User: The target is an archaeal thioredoxin family protein.

Target sequence: MTKPKVTVFTMPQCPKCPAAKELVKQVGESLDIDIEEVDIKEDMVKGLQFGVASTPSVAVNEKLISRGEVPDREELIAQIKRAIG

Starting antibody Fv, each chain numbered sequentially: VH: DVQLQESGPSLVKPSQTLSLTCSVTGDSILVAALSWIRKFPGNRLEYMGYVDKDGDTLYNPSLKSRISITRDTSKNQYYLDLNSVTTEDTATYYCANAFLLYWGQGTLVTVSA VL: DIVLTQSPATLSVTPGNSVSLSCRASQSVYEALHWYQQKSHESPRLLIKFASELLSGIPSRFSGSGSGTDFTLSINSVETEDFGMYFCQQIMDQPRTFGGGTKLEIK

The predicted pose of the binder on its target:
């Protein structure tokens, strides 16, 4: 019964990153999640540990679900629900 | 310390499949996804794609019908298969982590009849 | 694909002199541009990340500047160990792409 963590990996001035952050925020208004934003310019090591190669990238717990793009809303919700169990 | 090492044949005939292995030793926590890059004669670099720790891939669209990148979690090994090669696939092939901070030494593959 | 154009293709320099290498992107990559060095018979080495951030262990004579579409790698007082190829790479869009390289050689 642990609360899923959704991590958004960004970098400065990333054009698609605001949309990815907004989507995760909106989903978090209806699903009980912890949200973290990681700037890979500031914390490259955490990006390496998740295998992040581009931004935006979104992970549910430790699984990347989108890479270099804003995730599909329905897929993000499905992945969060799978993590809840 | 993490080390990456490419291995495989140095000569491949046209129309065959080029198959390479990348072995990861040492502190593998910093290699959560493994990339393949190649350097052509004339020094042009091309990012080929990667596979992550869950087996999901991202390929360069220029290669999408010919490339396969896979992994064996039990061996800490990663594989590149490039189908239907031509002499234009002659290059030095490198494996590297996702951010290209740690690189293997590279292996030259010549495609020739 | 974002095209990175490096110039000059070859730069001949006497050790002790300073040089600047150019990388220009076909569209804005903001600051998501990295610089690599590759010496003869070696793998590429990341020198500078995000246009201007020097990696640990890289000599301070290396510096990077620029944002958007125009980027510069500068080497103050080139040393003999600096000769080789220099590549820029963008990570803003997929596929990630490299510039064509600048060969830095002894004059």

Reply: All structures here are computed, so every effect on binding is a prediction rather than a measurement.

User: Does heavy A33→L + light E53→Q do anything to binding?

Reply: Yes, it is predicted to strengthen it, and this mutant becomes the current lead. In CDR-H1, heavy A33 touches only target G51, while the longer leucine also reaches A53. In CDR-L2, light Q53 still lies against target K41 but gives up the salt bridge. Light R96 also gains a hydrogen bond to the target's A53 backbone, though a few packing contacts disappear elsewhere. Better coverage of A53 may be what helps.

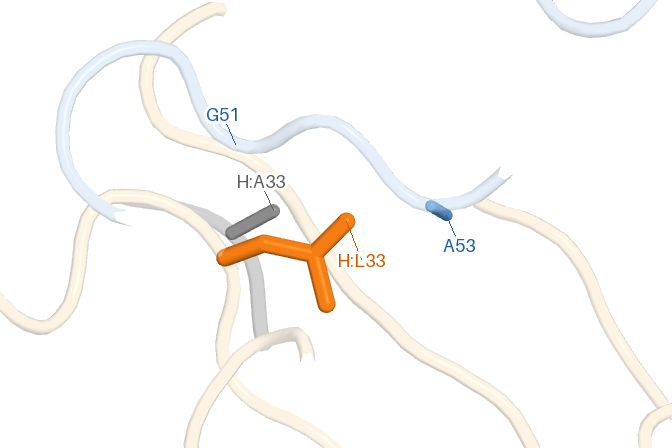
Heavy A33→L beside target G51 and A53, with the old side chain gray, the new one orange and target residues blue. Only one of the repeated predictions is pictured each time, with dashes for its possible hydrogen bonds; the description keeps to bonds found in a majority of the models.

User: Does heavy D56→P + light Y30→H compromise binding relative to the current lead?

Reply: Yes, the prediction is that it does. In CDR-H2, proline trades a salt bridge to target R67 for simple packing. In CDR-L1, histidine hydrogen-bonds to target Q13 but loses the tyrosine's contact with P15. That lost ring stacking or a stiffened heavy loop could be responsible.

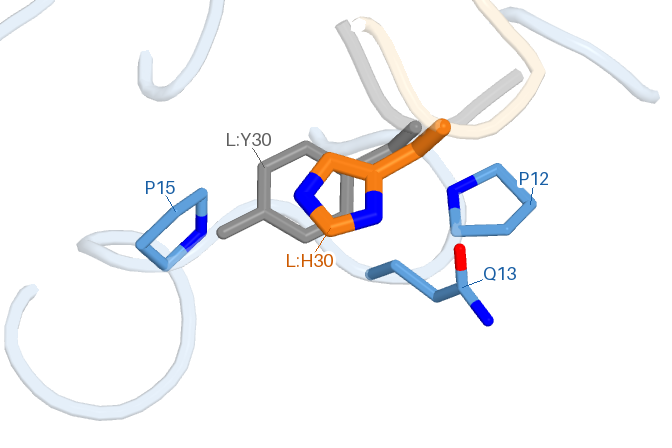
Light Y30→H near target P12, Q13 and P15.

User: Should light Y30→K + light I91→L go into affinity maturation?

Reply: No, it is predicted to undermine binding severely, and no reliable pose emerges. Light Y30 rests on target Q13 and P15, a surface that probably suits a broad ring better than a flexible, charged chain. Light I91 in CDR-L3 only grazes target M11 and A53, but its replacement could matter too.

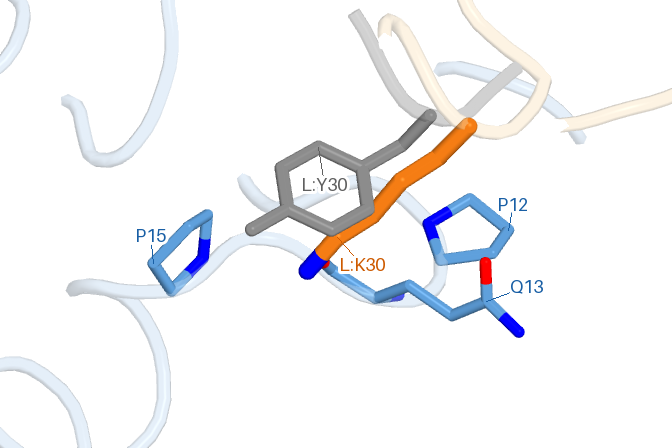
Light Y30→K with target P12, Q13 and P15.

User: Where does heavy L101→M + light F50→D stand relative to the current lead?

Reply: Far behind in predicted binding, again without a dependable pose. Heavy L101 in CDR-H3 merely brushes target M44 and L48, whereas light F50 in CDR-L2 covers target M11, I40 and K41. Placing a carboxylate against that largely nonpolar patch is the likelier problem.

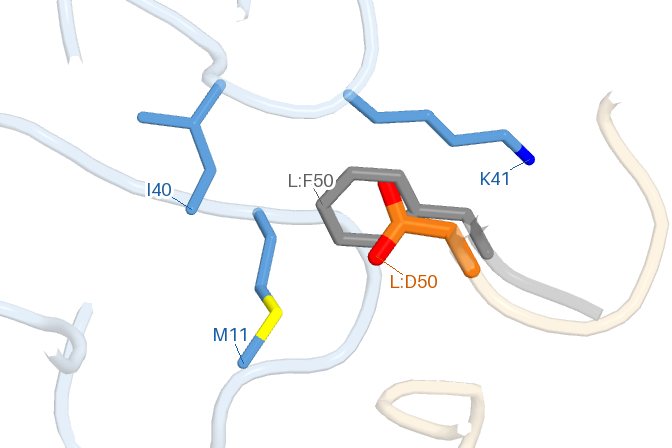
Light F50→D, laid onto the earlier design's pose, with target M11, I40 and K41.

User: Tag heavy D56→V as better, worse or a tie.

Reply: Better, as modeled, so it becomes the current lead. Valine replaces the salt bridge to target R67 with packing. Heavy D52 already pairs with that arginine, so nonpolar contact may be worth more here than another charge. This suggests the earlier proline mutant suffered from something besides the lost salt bridge.

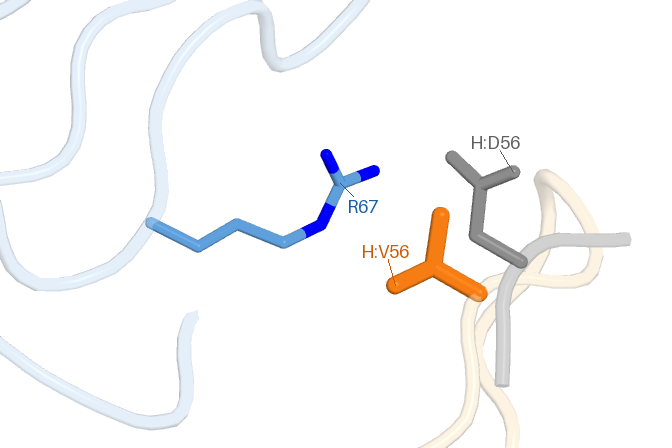
Heavy D56→V beside target R67.

User: Does heavy I29→S + light D93→E + light R96→H affect binding at all?

Reply: Yes, predicted binding strengthens, and all three are carried forward. In CDR-H1, serine largely withdraws from target Q49, which the isoleucine contacts. In CDR-L3, light 93 has no stable target contact either way, and light H96 preserves the arginine's hydrogen bond to the target's A53 backbone. These contacts do not explain the gain.

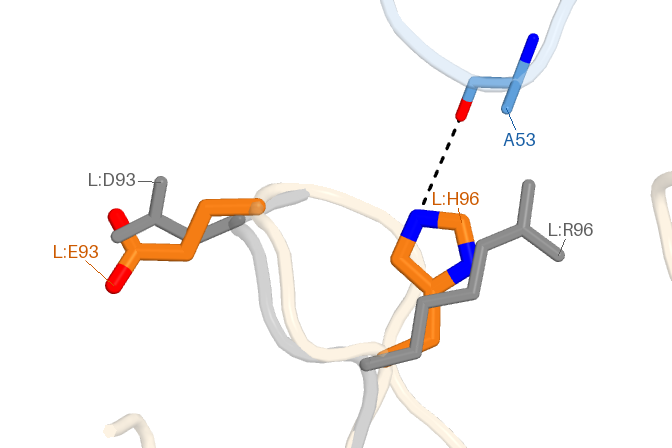
Light R96→H and light D93→E, with target A53.

User: Is binding compromised by light F50→L?

Reply: Yes, it is expected to weaken. The phenylalanine spans target M11, I40 and K41, but leucine holds only K41, and light M92 loses target M11 as well. Hydrophobicity alone seems insufficient: this patch appears to need the ring's breadth.

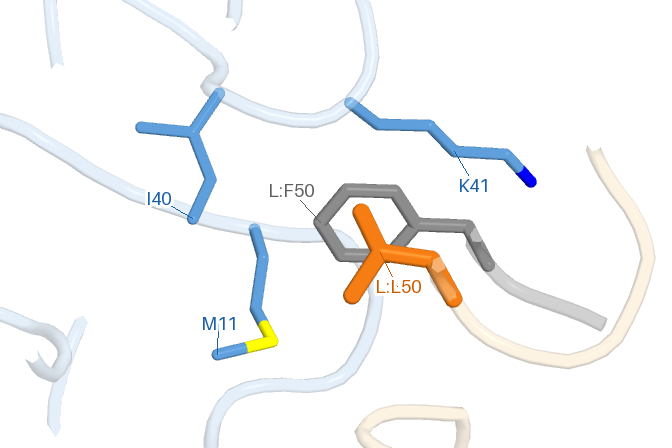
Light F50→L with target M11, I40 and K41.

User: Should light M92→H + light Q94→L be kept for maturation?

Reply: Yes, the pair is predicted to boost binding and becomes the current lead. In CDR-L3, light 92 switches from target M11 to P15, while light 94 stays at the fringe of target A53 and S54. Heavy F99 picks up target M11 and A53 as it leaves G47 and L48, light E31 gains target P12, and heavy L101 loses target M44. The benefit may come from this wider repacking.

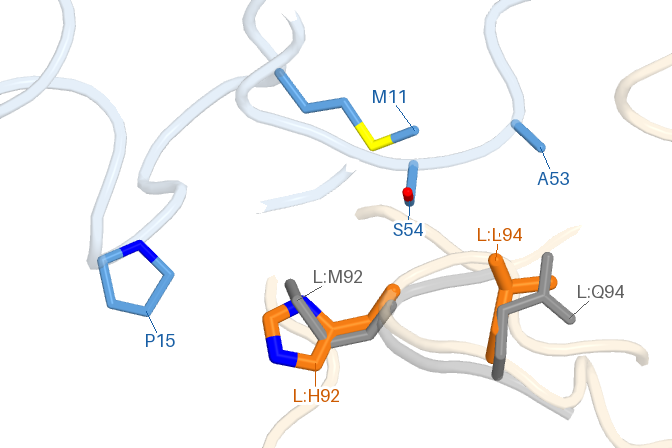
Light M92→H and light Q94→L with target M11, P15, A53 and S54.

User: How does heavy L30→M + heavy L33→P + heavy Y50→W compare with the current lead?

Reply: It falls far behind in the prediction. Heavy 30 stays peripheral. Proline keeps target G51 but loses A53, while tryptophan in CDR-H2 covers both, where tyrosine touches only A53. Heavy D54 loses a salt bridge to target R67, heavy A32 leaves target Q49, and heavy F99 leaves target M11. A constrained loop next to a bulkier ring may disturb the fit, despite some new light-chain contacts.

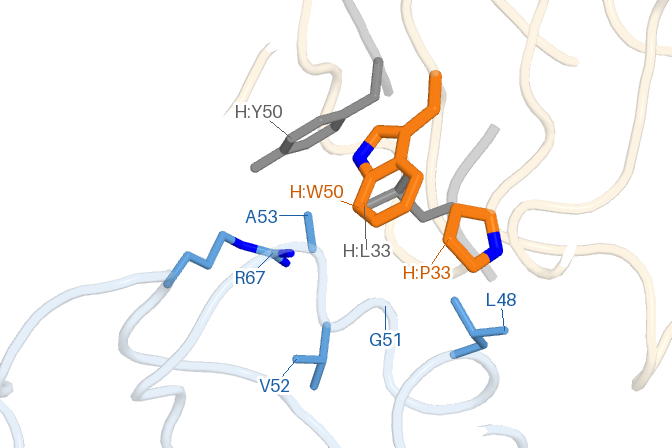
Heavy L33→P and heavy Y50→W with target L48, G51, V52, A53 and R67.

User: Better, worse or a tie for heavy D52→E?

Reply: Worse, by prediction. Glutamate keeps the salt bridge to target R67 and adds packing, but neighboring heavy K53 loses both its contact with target F50 and its hydrogen bond to the target's E62 backbone. Light F50 also leaves target M44. The extra methylene probably shifts CDR-H2, so length matters as well as charge.

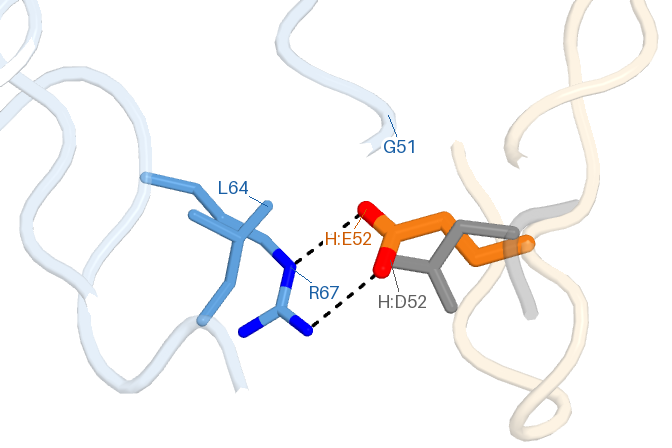
Heavy D52→E with target G51, L64 and R67.

User: Does heavy D52→E + heavy K53→N + heavy F99→I + light Q53→I change binding?

Reply: Yes, it sharply weakens predicted binding. Heavy E52 still pairs with target R67, but heavy N53 makes none of the lysine's contacts. In CDR-H3, heavy F99 reaches target M11, I40, M44, V52 and A53, whereas isoleucine meets only M44 and L48. Light I53 stays on target K41. Heavy L33 and Y50 both lose target A53, so the damage plausibly has several sources.

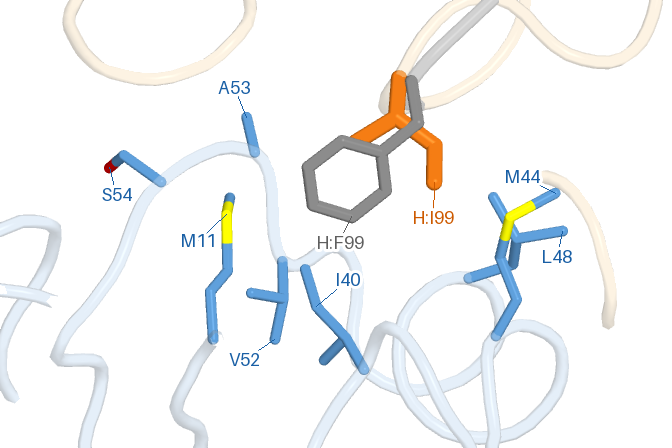
Heavy F99→I with target M11, I40, M44, L48, V52, A53 and S54.

User: Does heavy A32→G + heavy D52→E compromise binding?

Reply: Yes, modeled binding is weaker. In CDR-H1, glycine exchanges alanine's contact with target Q49 for a backbone-to-backbone hydrogen bond with L48. Heavy E52 keeps its salt bridge, but heavy K53 again loses target F50 and E62. Since the glutamate is unfavorable alone, this says little against the glycine.

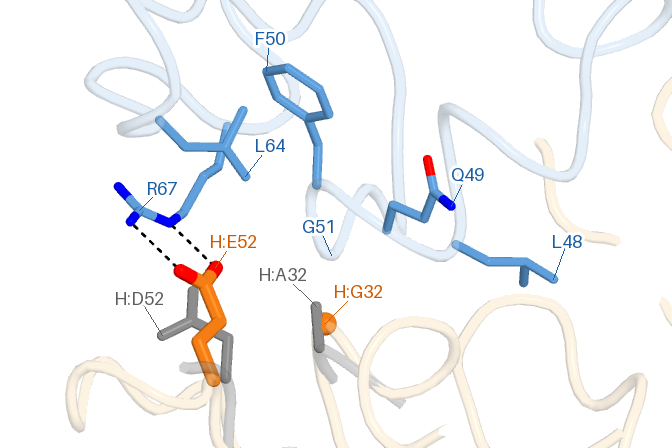
Heavy A32→G and heavy D52→E with target L48, Q49, F50, G51, L64 and R67.

User: Should heavy Y50→K + heavy D52→G + heavy V56→R + heavy L101→I go forward?

Reply: No, it is expected to undermine binding badly, with no trustworthy pose. It removes the ring on target A53, the acid paired with R67 and the valine against R67, while adding two positive charges nearby. Repulsion from that arginine is a reasonable guess. Heavy L101 only skims target L48 beforehand.

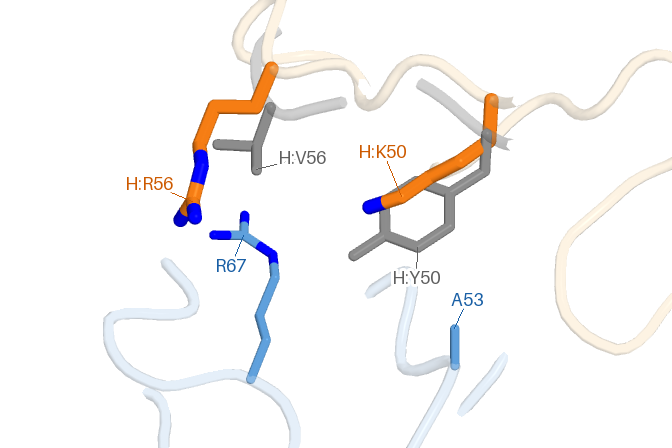
Heavy V56→R and heavy Y50→K with target A53 and R67.

User: Where does heavy S29→I + heavy L33→A stand against the current lead?

Reply: Behind it, in predicted binding. Both mutations restore starting residues. Isoleucine regains target Q49, while alanine keeps G51 but no longer reaches A53. This fits a preference for leucine at heavy 33, although the pair's effects cannot be separated.

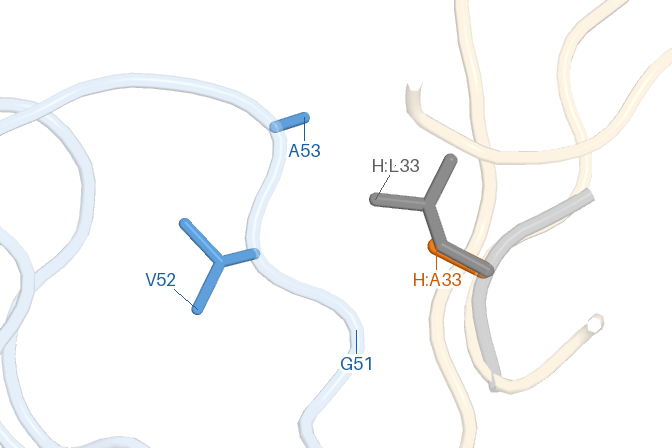
Heavy L33→A with target G51, V52 and A53.

User: Tag heavy S28→L + heavy A32→G + heavy L58→F + heavy F99→L as better, worse or a tie.

Reply: Better in the prediction, making it the current lead. Heavy 28 and 58 have no lasting target contact before or after. Heavy G32 again trades target Q49 for the backbone hydrogen bond to L48, now with heavy D52 intact. Heavy L99 keeps target I40, M44 and A53, drops M11 and V52, and adds L48, which heavy A98 and L101 also engage. Closer packing around L48 may outweigh losses such as heavy D54's salt bridge to target R67.

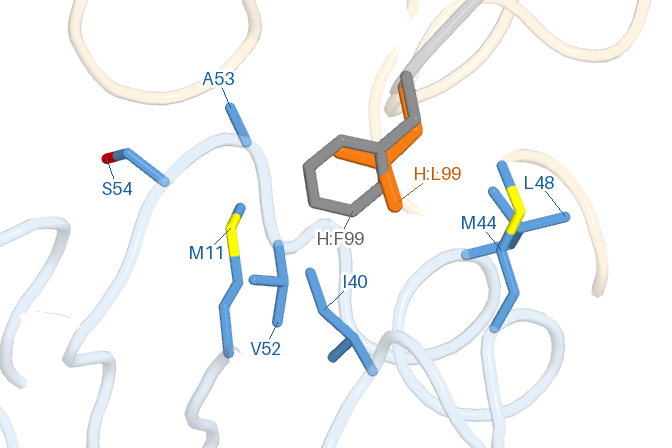
Heavy F99→L with target M11, I40, M44, L48, V52, A53 and S54.

User: Which design is best overall, and what does this target want?

Reply: That last mutant is best, with a confidently modeled interface and far stronger predicted binding than the start.

Its sequence: VH: DVQLQESGPSLVKPSQTLSLTCSVTGDLSLVGLLSWIRKFPGNRLEYMGYVDKDGVTFYNPSLKSRISITRDTSKNQYYLDLNSVTTEDTATYYCANALLLYWGQGTLVTVSA VL: DIVLTQSPATLSVTPGNSVSLSCRASQSVYEALHWYQQKSHESPRLLIKFASQLLSGIPSRFSGSGSGTDFTLSINSVETEDFGMYFCQQIHELPHTFGGGTKLEIK

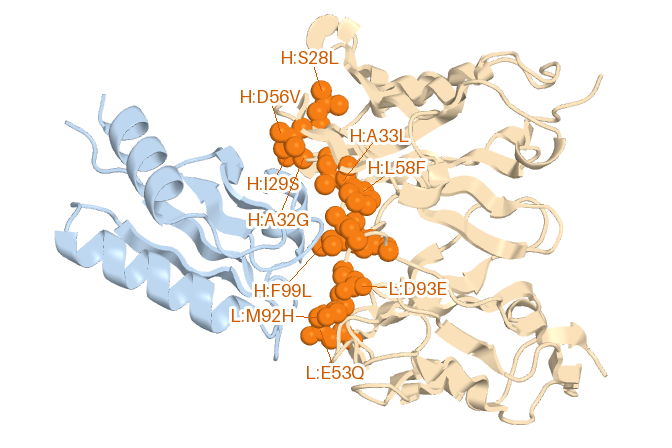
The final complex, with the target pale blue, the binder pale orange and side chains that differ from the start as orange spheres.

The predictions favor nonpolar cover over the target's M11, I40, M44 and L48, with an aromatic ring at light 50 and leucine at heavy 99. They favor a short acid at heavy 52 and a small hydrophobic residue at heavy 56 around target R67, alongside heavy K53 reaching the target's E62 backbone.

Other features of the best design are supported only in combination. Light Y30 and H92 cover target P15, light E31 pairs with target K41, and heavy L33 and Y50 rest on target G51 and A53. Heavy G32 and light H96 hydrogen-bond to the target backbone at L48 and A53.

The predictions argue most directly against shrinking light F50 or lengthening heavy D52. Less certainly, they disfavor proline at heavy 33 or 56, replacing light Y30, and adding positive charge near target R67.